The target is a DUF600 domain-containing protein from Oceanospirillales.

Target sequence: MNYSKDELMQCICESMADSLPSNWQSAYMQASISGNELDANFRYTDSETETEKPFQPDNCIAPMNAAKELQALMKAEGNTWNTVTVRITSDGKFEVFTQ

Starting binder, a nanobody, numbered sequentially along its chain: EVQLQESGGGLVQAGGSLRLSCAASGSRFSIYAMGWYRQAPGKQREVVAVILSTGSTKYVDSVKGRFTISRDNAKNTVYLQMNSLKPEDTAVYYCNVYSFRRREPLEWGKGTLVTVSS

Folding the sequences together gives this model.
């Protein structure tokens, strides 16, 4: 995949949004990437109850691979991290946090 | 399911300006990329401009500095501001919704004709 950083984030956001119910308010993927180990957690906020619930994308491999490629691109730019959180809201806004 | 309707095409003299609009209906599209493509007579459809949900934009070299893509997610609308038009910009212009995850367009508009006279 030869996507740019923004295109990789677009992929991650689409993967979450495509798998969420219509009543979602916000969602995030938190991925930890250390060497060959990659773990991700997906959660969303239900707009009706305002409670946070787990979810799984239909193909969780795709957003996890995009996060791994994002890590490599950002490392090449001098920005090294092991954990990324990608958050989206149902109105189309998104945020990225790295550690 | 998204349906797309372009508007704003027409006849304009070289050096003039037009603003195309593409309204989406049927579903929220704020998460997806939107694009403008064009097809001149006898040629294949080509990309003109793309705008990501992040706000990032890309343009084909021939329109850089002259065309501006923008989006208004509250109105489910994408725009193409075309300035300094040239006869070679004459084409049917299409908008689309594009998925980077799927690597494919999800929906195309029906097109709007832009004719630039010399």
């Amino acid at each position: 995949m030869n996507y740019s950083k923004d295109e990789l984030m677009q992929c991650i956001c689409e993967s979450m949004a495509d798998s969420l119910p219509s009543n979602w308010q916000s969602a995030y993927m938190q991925a930890s990437i250390s060497g060959n180990e990659l773990d991700a957690n997906f959660r969303y906020t239900d707009s009706e109850t305002e409670t946070e619930k787990p979810f799984q994308p239909d193909n969780c491999i795709a957003p996890m691979n995009a996060a791994k490629e994002l890590q490599a691109l950002m490392k090449a730019e001098g920005n090294t991290w092991n954990t990324v959180t990608v958050r989206i809201t149902s109105d189309g806004k998104f945020e990225v946090f790295t550690q | 399911e998204v349906q797309l309707q372009e508007s704003g095409g027409g006849l304009v003299q070289a050096g003039g300006s037009l603003r195309l609009s593409c309204a989406a209906s049927g579903s929220r599209f704020s998460i997806y990329a939107m694009g403008w493509y064009r097809q001149a007579p006898g040629k294949q459809r080509e990309v003109v401009a793309v705008i990501l949900s992040t706000g990032s934009t890309k343009y084909v070299d021939s329109v850089k500095g002259r065309f501006t893509i923008s989006r208004d997610n509250a109105k489910n609308t994408v725009y193409l501001q075309m300035n300094s038009l040239k006869p070679e910009d004459t084409a049917v212009y299409y908008c689309n919704v594009y998925s980077f995850r799927r690597r494919e367009p999800l929906e195309w508009g029906k097109g709007t004709l832009v004719t630039v006279s010399s």

The structures and binding verdicts below all came out of computation; none was measured in the laboratory.

The first variant was Y32F/F100I/R101F, with one change in CDR1 and two in CDR3. Applied to this binder, it yielded a looser predicted binder of the target. Tyr32 had packed on the target's Glu14 and hydrogen-bonded to its Asp18; Phe32 kept only the packing. Arg101 had formed a salt bridge with Asp18, while Phe101 spread over target residues including Cys11, Glu14 and Ala62. Ile100 still packed on the target's Tyr3, Glu7 and Gln10. Leaving Asp18 without a polar or charged partner may have been costly. The starting binder remained the current lead.

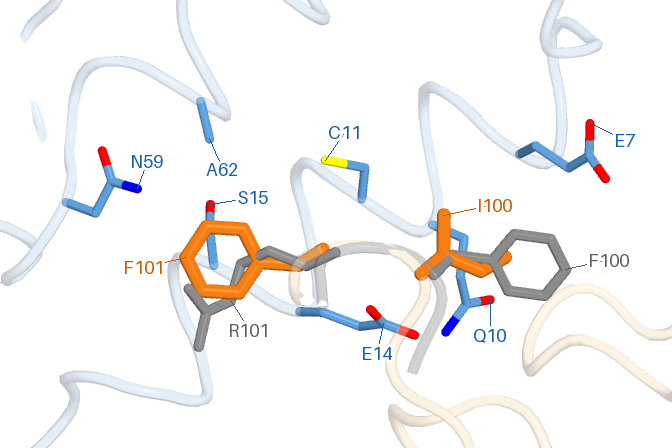
R101F and F100I, with the old side chains in gray, the new ones in orange and target residues, including Glu14, Cys11 and Ala62, in blue. The close-ups each come from a single predicted structure, whose polar contacts are dashed; only those that persist from model to model count as bonds in the text.

Next came Y32R/S53A, in CDR1 and CDR2. By the model's reckoning, this variant was a stronger binder than the current lead. Arg32 replaced tyrosine's hydrogen bond to the target's Asp18 with a salt bridge. Ala53 gave up the serine side chain's hydrogen bond to Gln10 of the target, but the backbone bond to that residue stayed. A positive charge beside an acidic residue is a plausible reason for the gain, though the two substitutions were not separated. Both were carried forward.

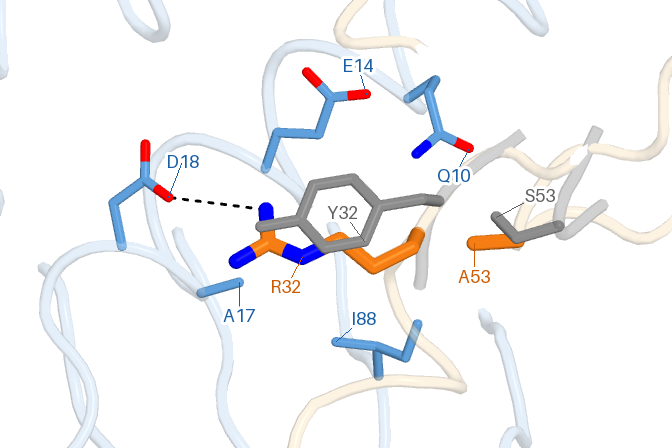
Y32R and S53A, with target residues Gln10, Glu14 and Asp18.

The third variant was R28W/Y98S/R103Q. As for its predicted binding, the binder ended up worse. In the lead, Arg28 of CDR1 hydrogen-bonded to the backbone of the target's Ala17 and Leu20 and packed on both; Trp28 made only faint contact with Trp24 and Ser90. In CDR3, Gln103 lost arginine's packing on the target's Tyr3, while position 98 had little contact before or after. The lost polar contacts at position 28 may have contributed. The lead did not change.

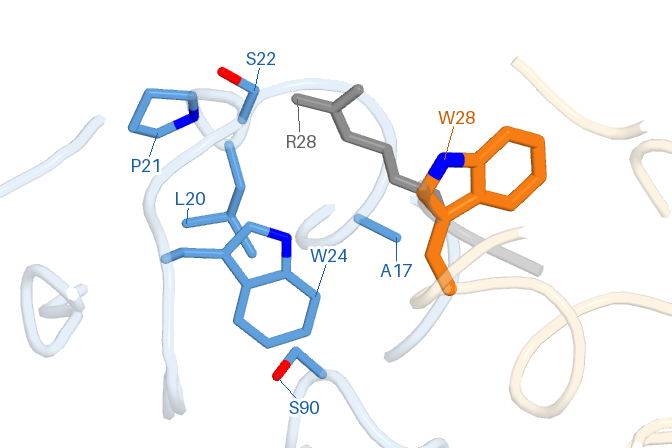
R28W, with target residues Ala17, Leu20, Trp24 and Ser90.

A single substitution, R101H in CDR3, followed. Against the target, it made for an essentially unchanged binder, as predicted. Arg101 had bridged to the target's Asp18 and packed on Ala62; His101 packed on Cys11 instead and kept the backbone hydrogen bond to Glu14. Arg32 was still present near Asp18, which may be why losing one positive charge there mattered little. The lead kept Arg101.

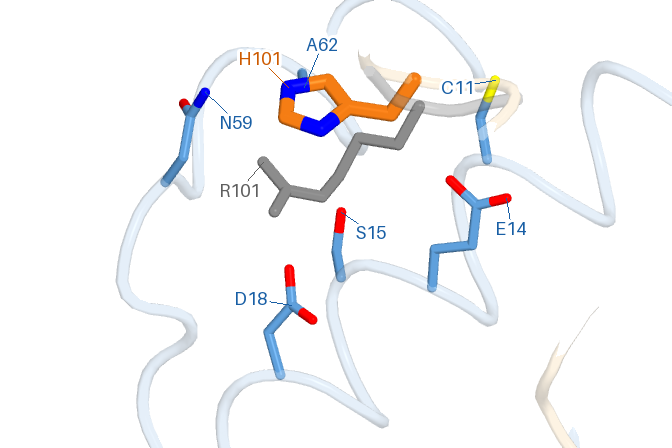
R101H, with target residues Cys11, Glu14, Asp18 and Ala62.

S30R/I31F/F100P changed two CDR1 positions and one in CDR3. Compared with the current lead, it was predicted to reduce affinity for the target. Ser30 had hydrogen-bonded to the backbone of the target's Thr89 and Ser90; Arg30 kept only the bond to Ser90. Phe31 still packed on Ala17, Trp24 and Ile88, but no longer on Cys13. Pro100 lost the packing on Tyr3 and the backbone hydrogen bonds to Tyr3 and Glu14. Those losses at position 100 may have weighed on the result, but the trial cannot assign shares. The lead stood.

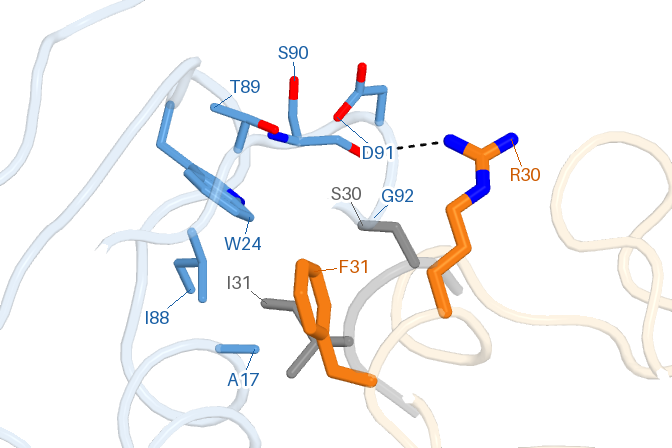
I31F and S30R, with target residues Ala17, Trp24, Ile88, Thr89 and Ser90.

S56D/Y98R/F100L, in CDR2 and CDR3, was the next variant. Applied to this binder, it yielded a looser predicted binder. Ser56 had hydrogen-bonded to the target's Asp6; Asp56 put a second negative charge close to it, and repulsion between the two may have hurt. Leu100 held on to Glu7 and Gln10 but lost the packing on Tyr3. Arg98, like Tyr98, barely met Glu14. None of the three was kept.

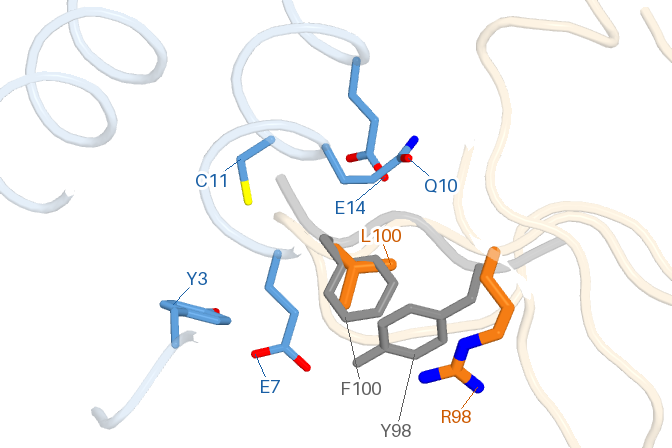
F100L and Y98R, with target residues Tyr3, Glu7, Gln10 and Glu14.

S30D/R32I/R102T came next. By the model's reckoning, it was a weaker binder than the current lead. Asp30 exchanged serine's two hydrogen bonds to the target backbone for packing on Asp91, a residue of like charge. Ile32 gave up the salt bridge with Asp18 and made only slight contact with Gln10. Position 102 had no steady target contact in either form. Unfavorable charge at position 30 and lost charge at 32 are both reasonable suspects. The lead was retained.

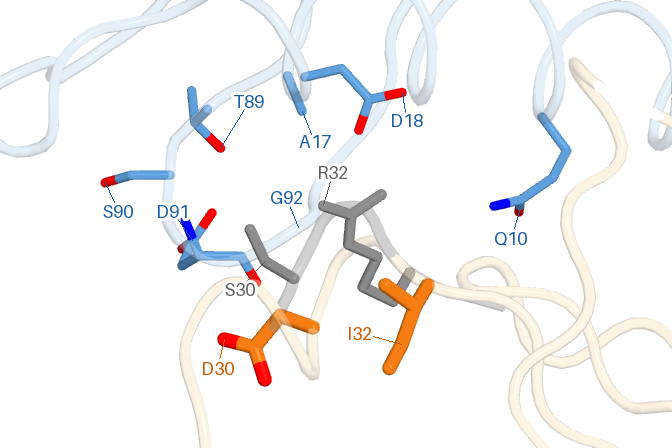
S30D and R32I, with target residues Asp18, Thr89, Ser90 and Asp91.

A33K was tried alone in CDR1. As for the predicted binding, the binder ended up far worse. Ala33 had packed snugly on the target's Gln10, whereas Lys33 had only loose contact with Gln10 and Glu14. A long, charged side chain probably did not suit a place where a small one had sat close. Alanine stayed in the lead.

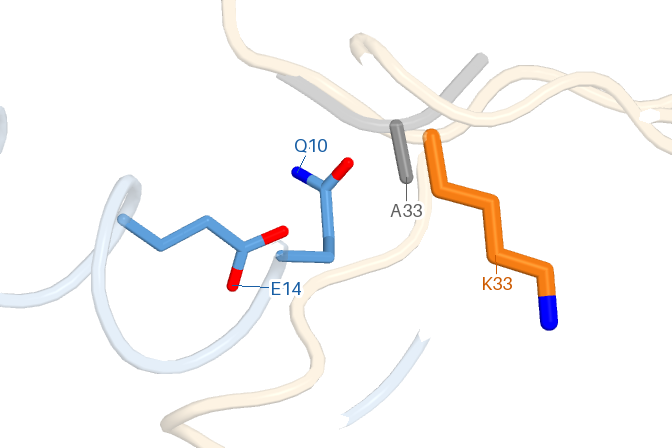
A33K, with target residues Gln10 and Glu14.

A33S tested the same position with a much smaller change. Against the target, it made for a binder predicted to be about the same. Ser33 packed on Gln10 just as alanine had, although Ser30 lost its hydrogen bond to the backbone of the target's Thr89. The similar size of serine and alanine may explain the near tie. The lead kept alanine.

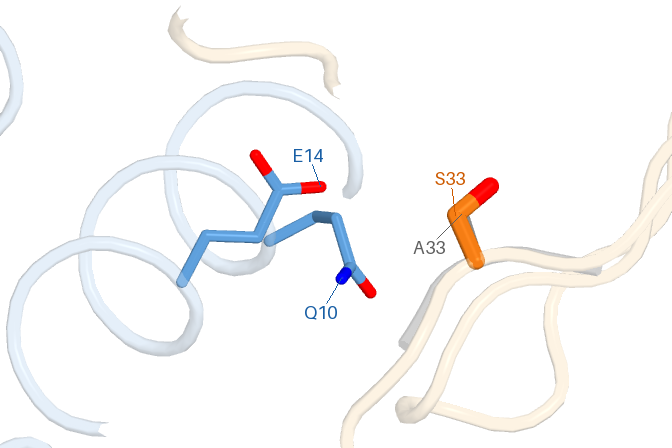
A33S, with target residues Gln10 and Glu14.

R28I/F100M/R103E joined one CDR1 substitution to two in CDR3. Compared with the current lead, it was predicted to roughly preserve affinity for the target. Ile28 lost arginine's hydrogen bonds to the backbone of Ala17 and Leu20 and packed on the target's Trp24 instead. Met100 kept the packing on Tyr3, Glu7 and Gln10 and added Cys11. Glu103 still packed on Tyr3 and gained a hydrogen bond to it. Gains and losses may have offset each other. Nothing was carried forward.

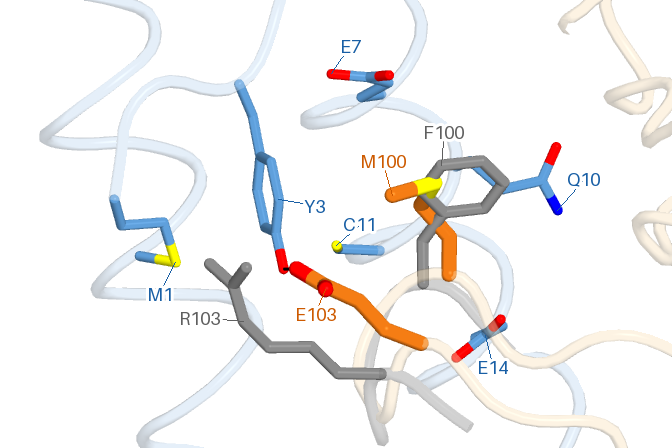
F100M and R103E, with target residues Tyr3, Glu7, Gln10 and Cys11.

I31L/Y98E/F100I again combined CDR1 with CDR3. Applied to this binder, it yielded a far tighter predicted binder of the target. Leu31 kept isoleucine's packing on Cys13, Ala17, Trp24 and Ile88. Ile100 kept the packing on Tyr3, Glu7 and Gln10 but lost the backbone bond to Tyr3, and Glu98 had no steady contact. Elsewhere, the binder's Ser27 gained hydrogen bonds to the target's Ser22 and Trp24, while Lys58 lost its salt bridge with Glu7. These contacts do not account for so large a gain, nor show which substitution drove it. All three joined the lead.

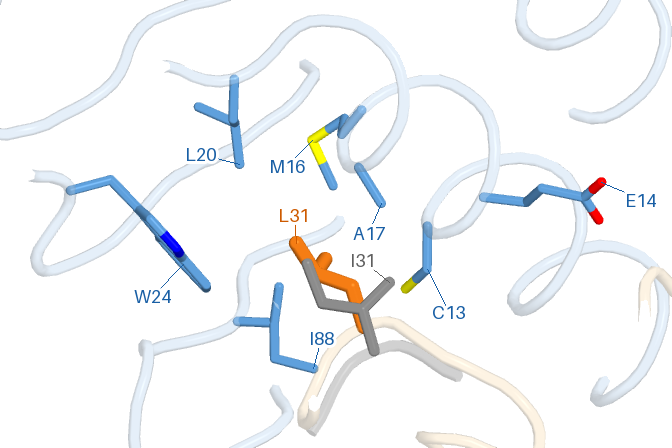
I31L, with target residues Cys13, Ala17, Trp24 and Ile88.

A33F/T54A/I100L followed. By the model's reckoning, this variant was a far weaker binder than the current lead. Phe33 still packed on Gln10. In CDR2, Ala54 kept Thr54's packing on the target's Phe94 but lost that on Asp6 and Met9. Leu100 kept its neighbors and added Cys11. The bulk of Phe33 and the shortened residue 54 may both have hurt, but they were not tested apart. The lead was unchanged.

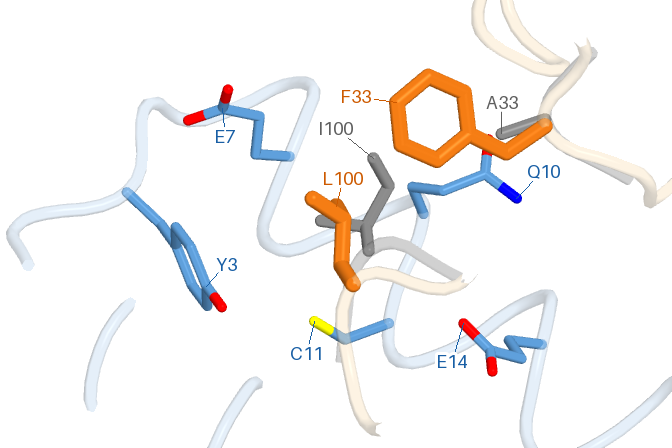
I100L and A33F, with target residues Tyr3, Glu7, Gln10 and Cys11.

S30R then returned, this time alone. As for the predicted binding, the binder ended up far worse. Ser30 had hydrogen-bonded to the backbone of Thr89 and Ser90; Arg30 lost both bonds and packed on Asp91. Ser27 also lost its contacts with the target's Ser22 and Trp24. The larger side chain probably disturbed a spot that suited a small polar one, despite the acid nearby. Serine stayed.

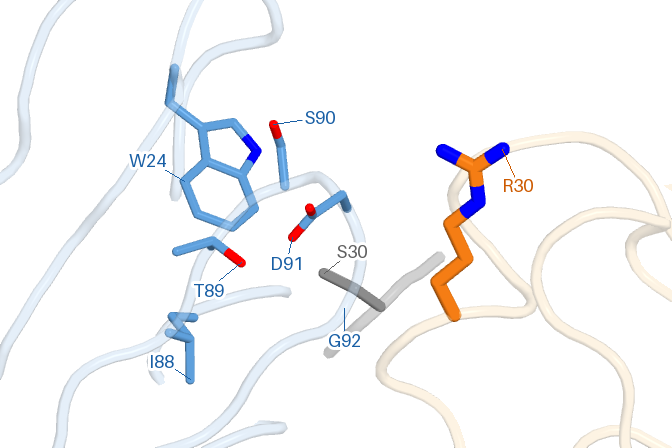
S30R, with target residues Thr89, Ser90 and Asp91.

T54S/I100L paired CDR2 with CDR3. Against the target, it made for a worse predicted binder. Ser54 lost threonine's packing on Asp6, Met9 and Phe94, perhaps for want of its methyl group. Leu100 kept isoleucine's contacts and even added a backbone hydrogen bond to Tyr3, so the visible loss lay at position 54. The lead kept both original residues.

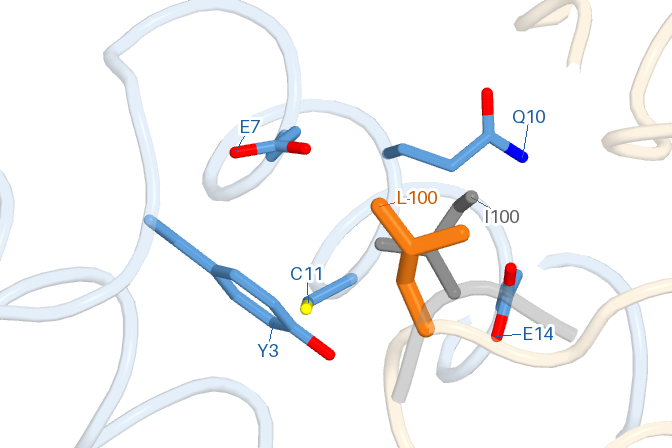
I100L, with target residues Tyr3, Glu7, Gln10 and Glu14.

R28K was a single, charge-preserving substitution in CDR1. Compared with the current lead, it was predicted to enhance affinity for the target. Lys28 kept arginine's hydrogen bonds to the backbone of Ala17 and Leu20 and its packing on both, and it also packed on the target's Trp24. That added contact may explain the gain. Lysine was carried forward.

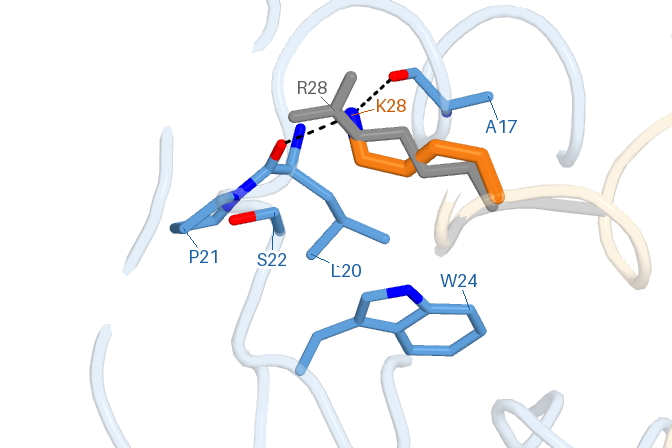
R28K, with target residues Ala17, Leu20 and Trp24.

The last variant was R32I/T54Y. Applied to this binder, it yielded a looser predicted binder. Tyr54 kept threonine's packing on Asp6, Met9 and Phe94 and added hydrogen bonds to Asp6, so its contacts do not explain the loss. Arg32 by then touched Asp18 only lightly, and Ile32 not at all; losing a positive charge near that acid may have mattered. Neither substitution was kept.

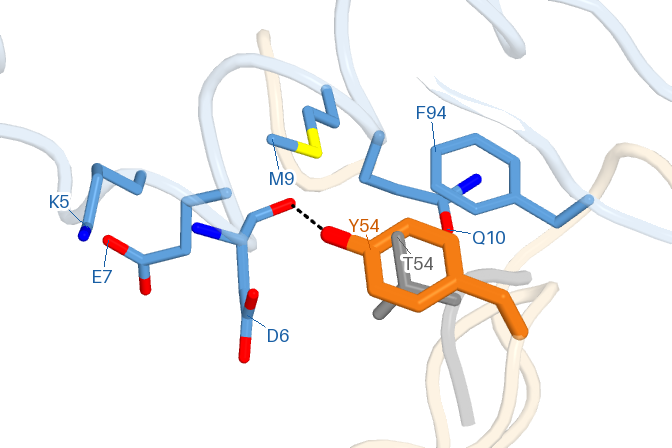
T54Y, with target residues Asp6, Met9 and Phe94.

The overall best was therefore the lead carrying R28K, I31L, Y32R, S53A, Y98E and F100I, predicted to bind far better than the starting nanobody.

Final sequence: EVQLQESGGGLVQAGGSLRLSCAASGSKFSLRAMGWYRQAPGKQREVVAVILATGSTKYVDSVKGRFTISRDNAKNTVYLQMNSLKPEDTAVYYCNVESIRRREPLEWGKGTLVTVSS

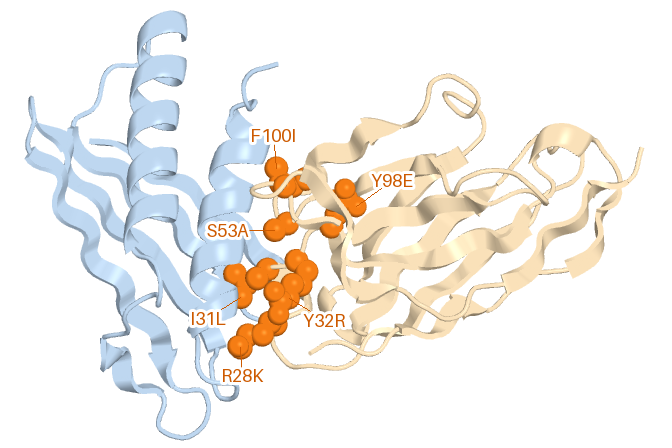
The whole final complex, with the target in pale blue, the binder in pale orange and the side chains that differ from the start as orange spheres.

What did the predictions favor against this target? In CDR1, they favored lysine at 28, reaching the backbone of Ala17 and Leu20 beside Trp24, and a small serine at 30; arginine there was far worse on its own. Position 31 packed in a greasy patch, where leucine came with the large gain. Position 33 needed to stay small: serine matched alanine, and lysine was far worse. Arginine at 32 suited acidic surroundings, though it was never tested alone. In CDR2, threonine at 54 outlasted alanine, serine and tyrosine, always in combinations, and Ser56 and Lys58 faced acids, so added negative charge there is best avoided. In CDR3, position 100 called for a greasy side chain on Tyr3, Glu7 and Gln10; isoleucine was in the best design, but its own effect was never isolated, and proline lost contacts. Position 101 tolerated histidine.